The target is a thioredoxin family protein from Mycoplasmatota. Its binding site centres on a loop rich in aromatic residues, flanked by helices and edged with charged side chains. Every structure and outcome here is computed, and none comes from a binding experiment.

Target sequence: MFKELMWNEAENKIASTKDIVFFVEFTTKWCNDCKVMKPIVDSLAEQYSEDANIQFIKIDAEDSELFRNYTNKLQILKVPTHMIFLNNEIINKGYEYWPKEILNSWIEKALSLIEKEKIDY

The starting design is a helical minibinder of 64 residues: DLPYASEEAAKAALRDFFILVNGGAPVDEETYRRFRVLIRRRYSPEQAAEKERYLRRRVEEAAQ

Folding the sequences together gives this model.
Amino acid sequence: MFKELMWNEAENKIASTKDIVFFVEFTTKWCNDCKVMKPIVDSLAEQYSEDANIQFIKIDAEDSELFRNYTNKLQILKVPTHMIFLNNEIINKGYEYWPKEILNSWIEKALSLIEKEKIDY
Amino acid sequence: DLPYASEEAAKAALRDFFILVNGGAPVDEETYRRFRVLIRRRYSPEQAAEKERYLRRRVEEAAQ
């Protein structure tokens, strides 16, 4: 479900892919709070497993040198961090604890932006 | 109130609170207001506001 990538790989994929929502979770190996969110984000990844317009990516923020790297534009200051990208833009970003309903609403907002583009055809 | 000796203790309290909330536990007004202090202390205004808005809905739902 979640594909584990280094950020350089994920960034290139996000920048080069149009009309696909990327749900990205930034974690570390020591992150206890990531265990709290794991059942929720795994449930979301399963819920969308047949949707070709969304992909789920997991990034180890320490391996990618992002965790508390204040010079990086992502500002991954806490883990877990969940970010949603569409067409190389950040749609949502949130730190630590979020109910499934809220994360789901972020995904649905991003997906609706794809649907608007299709209608304009 | 929720006096905590360290940032780690405050974070652990928030984690335990959100485990219950994410599991569907009702949130009463007093509990919400106590944890709101921790939320505002830990997160930026934008992050805190989104968490508070959700928790406020849960308080209203539990009151109905």

The binder's first helix lies against target D33, V36, I40 and Y97. The end of its second helix and the following loop meet target K78 and E96, and its third helix covers target W98, P99, I102 and W106. Each new design is compared with the best so far, called the working design.

## Design 1: K51A

Binder K51, in helix 3, hydrogen-bonds to the backbone of target Y95 and Y97 and rests against W98. With alanine in its place, computed binding goes down. The variant cannot be placed reliably on the target, but alanine is probably too short to fill the space beside W98.

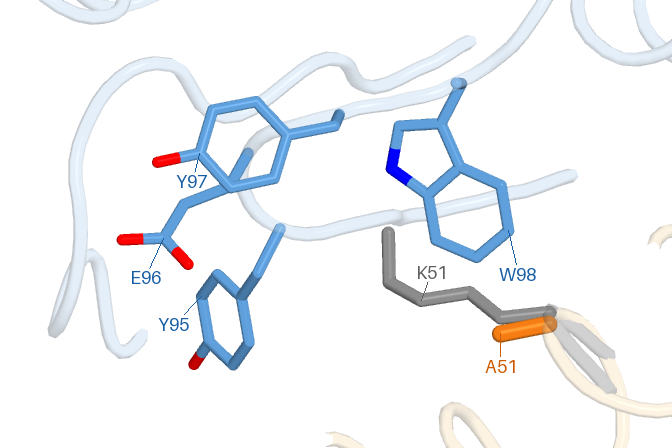
K51A laid onto the earlier design's pose, with the old side chain gray, the new one orange and target Y95, E96, Y97 and W98 blue. Each close-up shows one of several predicted models, with close polar atoms joined by dashes; a bond that most other predictions lack is treated as absent in the text.

## Design 2: Y43R

From the loop after helix 2, binder Y43 touches target K78, Y95 and E96 and hydrogen-bonds to E96. The arginine swap comes out far behind in the prediction. No dependable pose emerges; the likely costs are a lost ring and a positive charge near target K78.

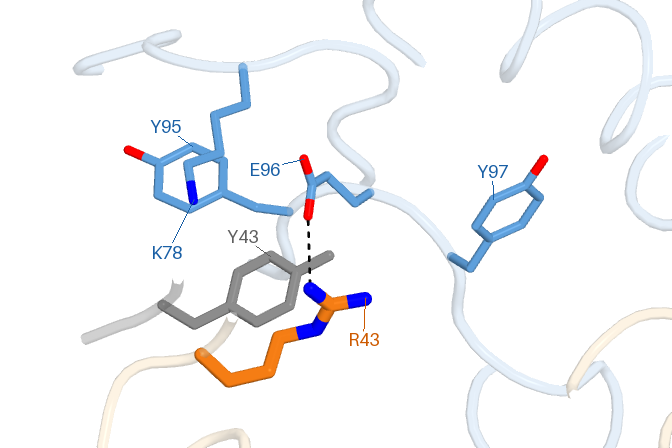
Y43R beside target K78, Y95, E96 and Y97.

## Design 3: Y54G

Binder Y54, in helix 3, lies against target P99 and I102. Swapping it for glycine greatly reduces predicted binding and leaves the pose uncertain. Glycine presumably uncovers this nonpolar patch, and its flexibility may also loosen the helix.

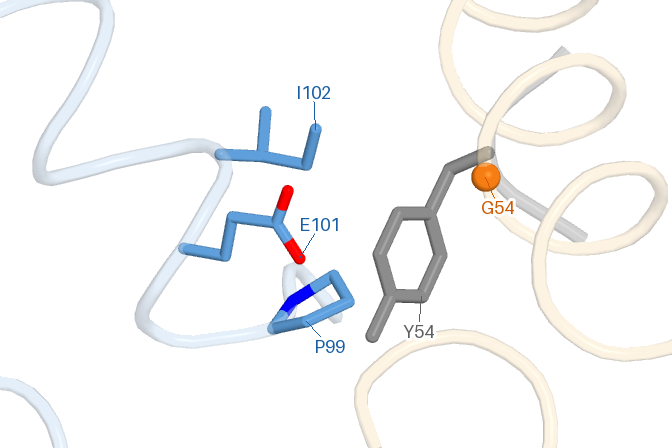
Y54G laid onto the earlier pose, near target P99, E101 and I102.

## Design 4: Y43F

Phenylalanine keeps the ring of binder Y43 but lacks the hydroxyl that can bond to target E96. Computed binding goes down, though less than with arginine. The pose is unresolved, but the two swaps together suggest that ring and hydroxyl both contribute.

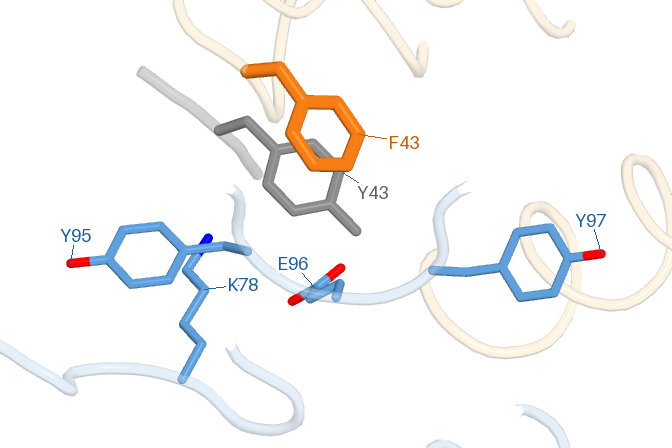
Y43F beside target K78, Y95, E96 and Y97.

## Design 5: R42H

Binder R42, in helix 2, leans on target K78 and forms a salt bridge with E96. Histidine here comes out far ahead in the prediction, and this becomes the working design.

H42 hydrogen-bonds to E96, still touches K78 and adds a backbone hydrogen bond with it. Elsewhere, binder K11 gains a salt bridge to target E96 and contact with Y97. A smaller, mostly neutral side chain may sit more easily beside the positive K78 while freeing E96 to pair with K11.

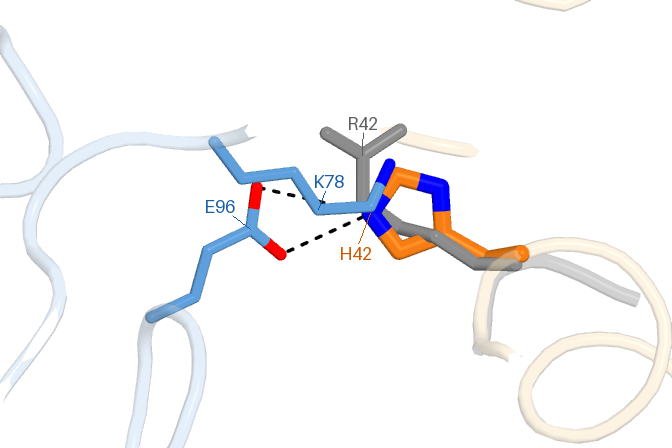
R42H with target K78 and E96.

## Design 6: Y54K

In the new working design, binder Y54 touches target W98, P99 and I102. With lysine there, computed binding drops steeply. No trustworthy pose results, but a flexible, charged chain is probably a poor substitute for a broad ring on this surface.

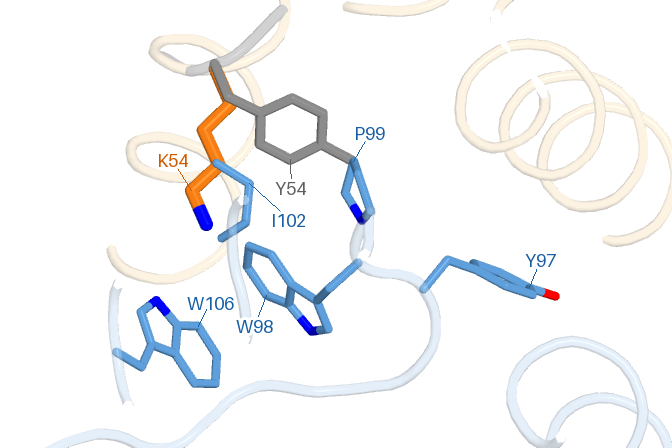
Y54K laid onto the earlier pose, near target W98, P99 and I102.

## Design 7: Y43R

The arginine swap is now made alongside H42, with binder Y43 still contacting target K78, Y95 and E96. Predicted binding is again greatly reduced, and the pose is again unclear. Removing the neighbouring arginine apparently makes the tyrosine no easier to replace.

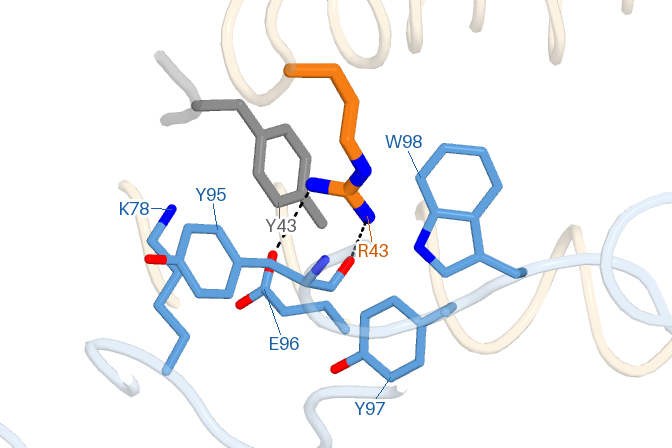
Y43R among target K78, Y95, E96, Y97 and W98.

## Design 8: V27I, Q47D and K51L

Binder V27, in a loop, has no lasting contact with the target. In helix 3, Q47 hydrogen-bonds to the backbone of target K93 and Y95, and K51 to that of Y95 and Y97. After all three swaps, predicted binding is about unchanged, so the working design stays.

I27 makes no steady contact either, D47 touches target W98, and L51 touches W98 and P99. Helix 1 gains contacts with target Y97 and P99, while binder H42 and Y43 stop packing against K78. The new nonpolar contacts may roughly offset the lost hydrogen bonds.

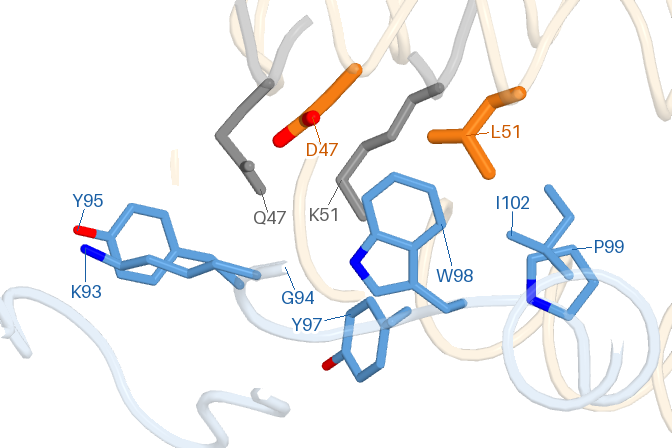
Q47D and K51L near target K93, Y95, W98 and P99.

## Design 9: N22K

Binder N22, in helix 1, sits against target I40. Lysine at this position falls far behind in the prediction. There is no reliable pose to explain why, though a long, charged side chain may fit badly where a compact amide sat.

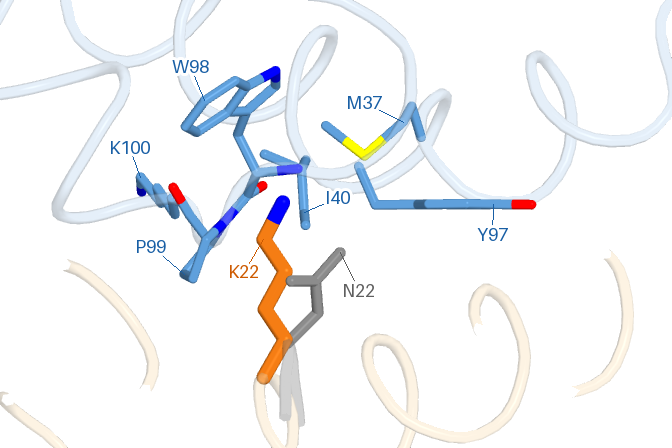
N22K laid onto the earlier pose, near target I40, W98, P99 and K100.

## Design 10: G23A, Q47D and K51L

The swaps at binder Q47 and K51, both of which bond to the target's backbone, now accompany alanine at G23, a helix 1 position without stable target contact. Computed binding stays about level, and nothing is carried forward.

D47 again meets target W98, and L51 meets W98 and P99. Helix 1 gains contacts, including a hydrogen bond from N22 to the W98 backbone. However, binder R15 loses its salt bridge with target D33, and H42 and Y43 lose packing against K78. Gains and losses appear to cancel.

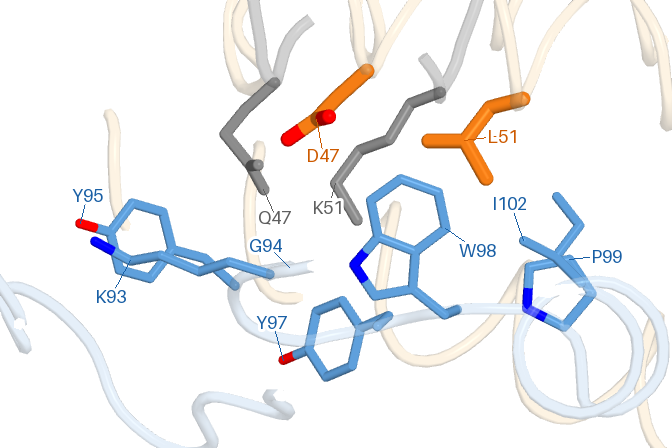
Q47D and K51L with target K93, Y95, Y97, W98 and P99.

## Design 11: K11T, H42N and R57A

Binder K11 forms salt bridges with target D33 and E96, H42 bonds to K78 and E96, and R57 in helix 3 only grazes I102. The triple swap sharply reduces predicted binding and yields no convincing pose. Losing the charge of K11 is a plausible cause, but the three effects cannot be separated.

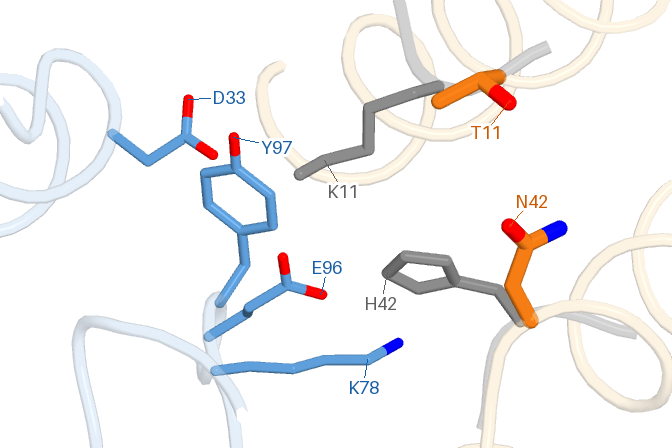
K11T and H42N with target D33, K78, E96 and Y97.

## Design 12: G23A, F35M and K51L

Neither binder G23 nor F35, in helix 2, contacts the target consistently, while K51 bonds to the backbone of target Y95 and Y97. With these three swaps, computed binding goes up, and all join H42 in the working design.

L51 nestles against target W98, P99 and I102. Binder F18 and N22 gain contact with P99, and N22 bonds to the W98 backbone, although H42 and Y43 let go of target K78. Leucine plausibly suits this nonpolar patch, but no swap is isolated. The difference from design 10 could reflect keeping Q47, adding M35 or both.

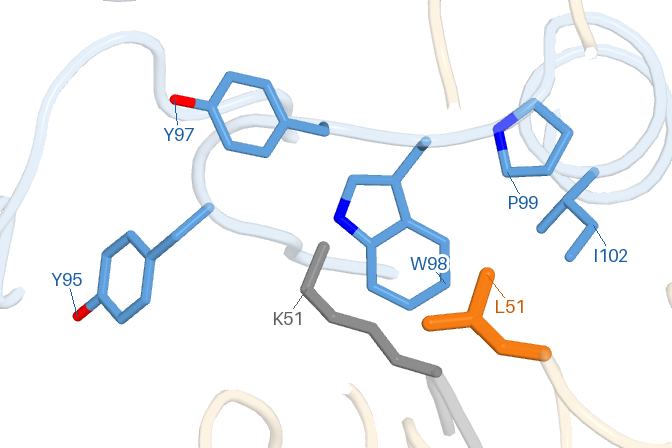
K51L with target Y95, Y97, W98, P99 and I102.

## Design 13: R15I

Binder R15, in helix 1, now rests on target V36 and Y97. Isoleucine comes out far behind in the prediction. It touches the same two residues, and binder N22 loses its bond to the target W98 backbone. That modest change in contacts does not fully explain so large a drop.

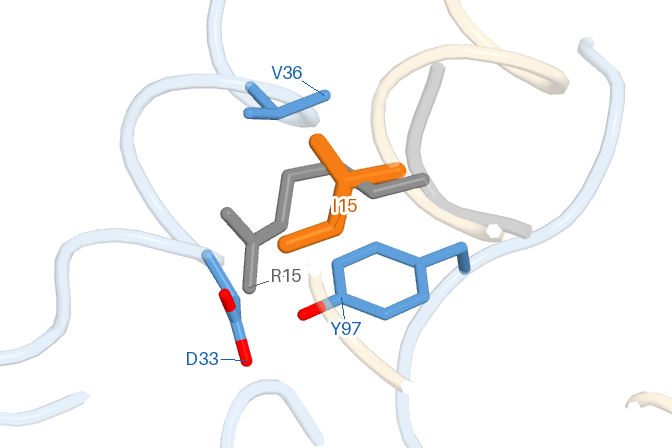
R15I near target D33, V36 and Y97.

## Design 14: K11Q, T31G and L51F

Binder K11 pairs with target D33 and E96, T31 in helix 2 has no regular target partner, and L51 covers W98, P99 and I102. Swapping all three reduces predicted binding.

Q11 hydrogen-bonds to target E96 and Y97 in place of the salt bridges, and F51 keeps leucine's partners. Binder F18 gains contacts, but N22 loses its bonds to the backbone of target W98 and K100. The lost charge, the bulkier ring or a glycine within a helix could each be responsible.

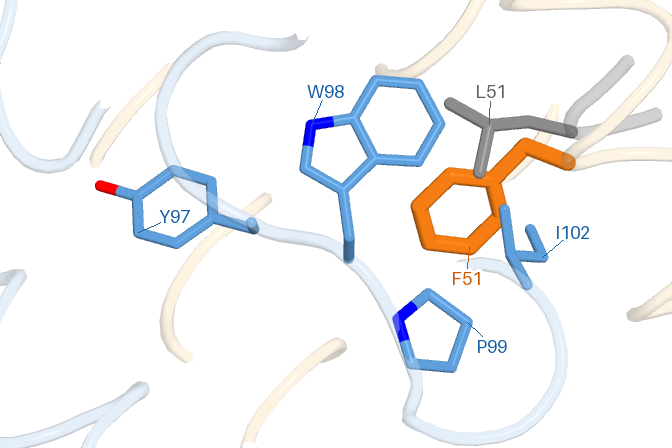
L51F against target Y97, W98, P99 and I102.

## Design 15: Y54L

Binder Y54 now lies across target P99, E101 and I102 and hydrogen-bonds to E101. With leucine, computed binding goes down sharply. L54 touches the same residues without that bond, and although binder R57 gains a salt bridge to E101, K11 and N22 lose contacts. Taken with the glycine and lysine swaps, this suggests that the site prefers tyrosine's ring and hydroxyl to nonpolar bulk alone.

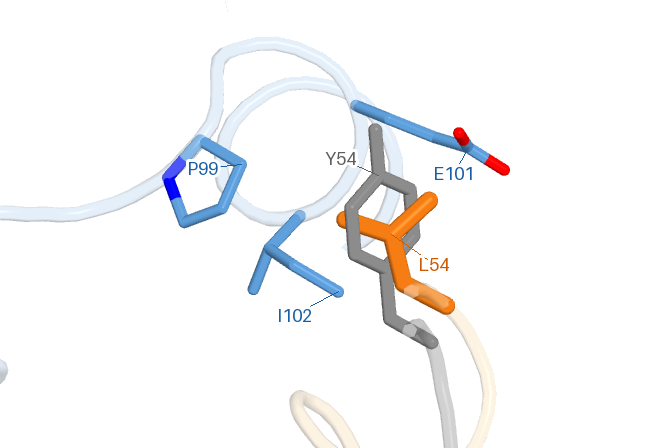
Y54L against target P99, E101 and I102.

## Design 16: K11R

Binder K11 bridges target D33 and E96 and touches Y97; arginine preserves its charge. Predicted binding is greatly reduced. R11 keeps the E96 bridge but loses D33 and sits close to the positive target K78. Repulsion and the missing bridge probably outweigh a new salt bridge between binder R57 and target E101.

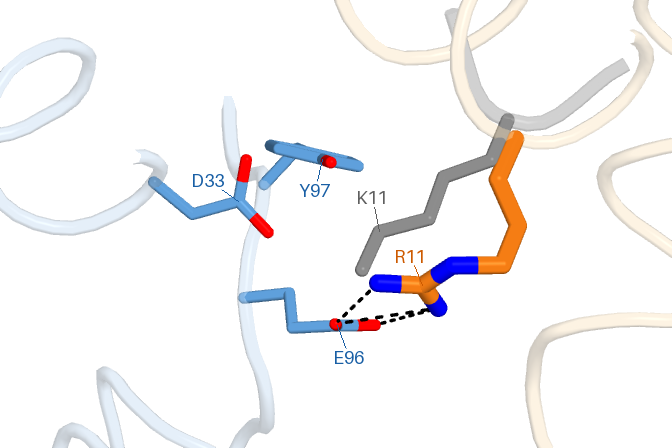
K11R with target D33, E96 and Y97.

## Design 17: K11Y, R15W and N22F

Three helix 1 residues become aromatic. Binder K11 pairs with target D33 and E96, R15 touches V36 and Y97, and N22 bonds to the backbone of W98 and K100. The design lands far behind in the prediction, without a credible pose. Lost polar bonds and crowding are both plausible, and no single swap can be blamed.

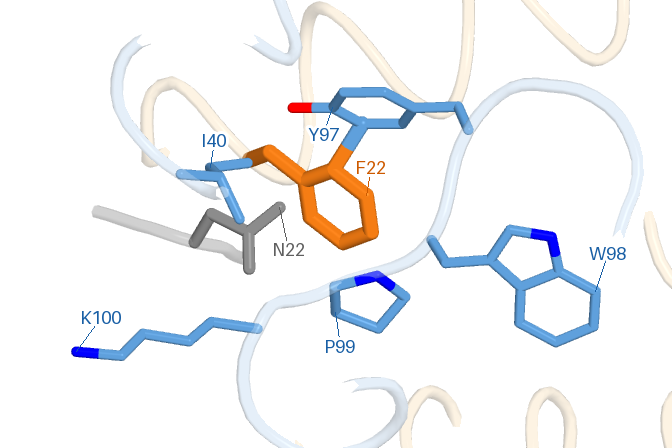
N22F near target I40, Y97, W98, P99 and K100.

## Design 18: Q47L

Binder Q47 hydrogen-bonds to the backbone of target K93 and touches W98. Leucine lowers computed binding by a wide margin. It still meets W98, but its side chain cannot bond to K93, and binder K11 loses target D33 and Y97. The amide may help hold the whole binder in register.

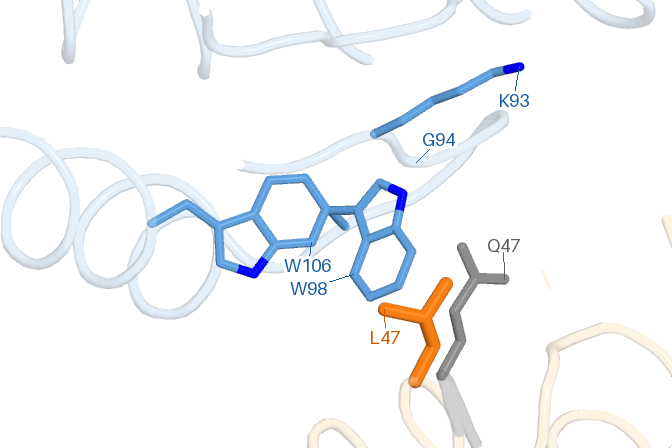
Q47L with target K93, G94, W98 and W106.

## The final design

Design 12 is the best overall, far ahead of the start in predicted binding. It carries G23A, F35M, R42H and K51L.

Final sequence: DLPYASEEAAKAALRDFFILVNAGAPVDEETYRRMRVLIRRHYSPEQAAELERYLRRRVEEAAQ

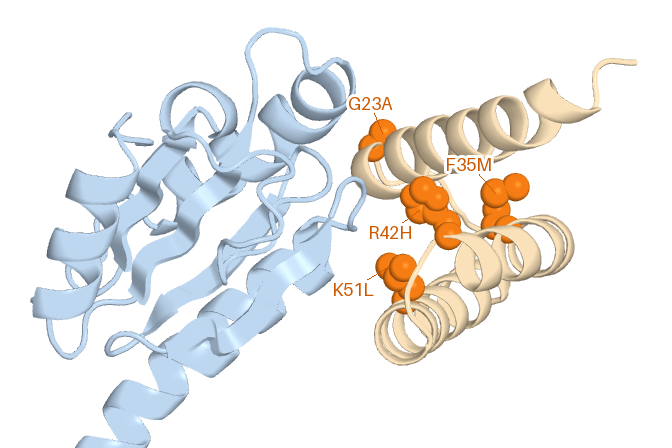
The final complex, with the target pale blue, the binder pale orange and side chains that differ from the start as orange spheres.

The predictions favor a binder that covers target Y97, W98, P99 and I102 with nonpolar surface, supplied here by binder L14, F18, L51 and Y54. Tyrosine is strongly preferred at 54, whereas the support for leucine at 51 comes only from combined swaps.

Around that core, they favor precisely placed polar groups on the binder: lysine at 11 to reach both target D33 and E96, asparagine at 22 and glutamine at 47 to bond to the target's backbone, and histidine at 42 beside E96. Tyrosine at 43 and arginine at 15 are also worth keeping.

The predictions argue against positive side chains at binder positions 22, 43 and 54, arginine at 11 or 42, and shrinking 51 or 54 to a minimal residue. They also disfavor leucine at 47 or 54, where it keeps the packing but gives up a hydrogen bond.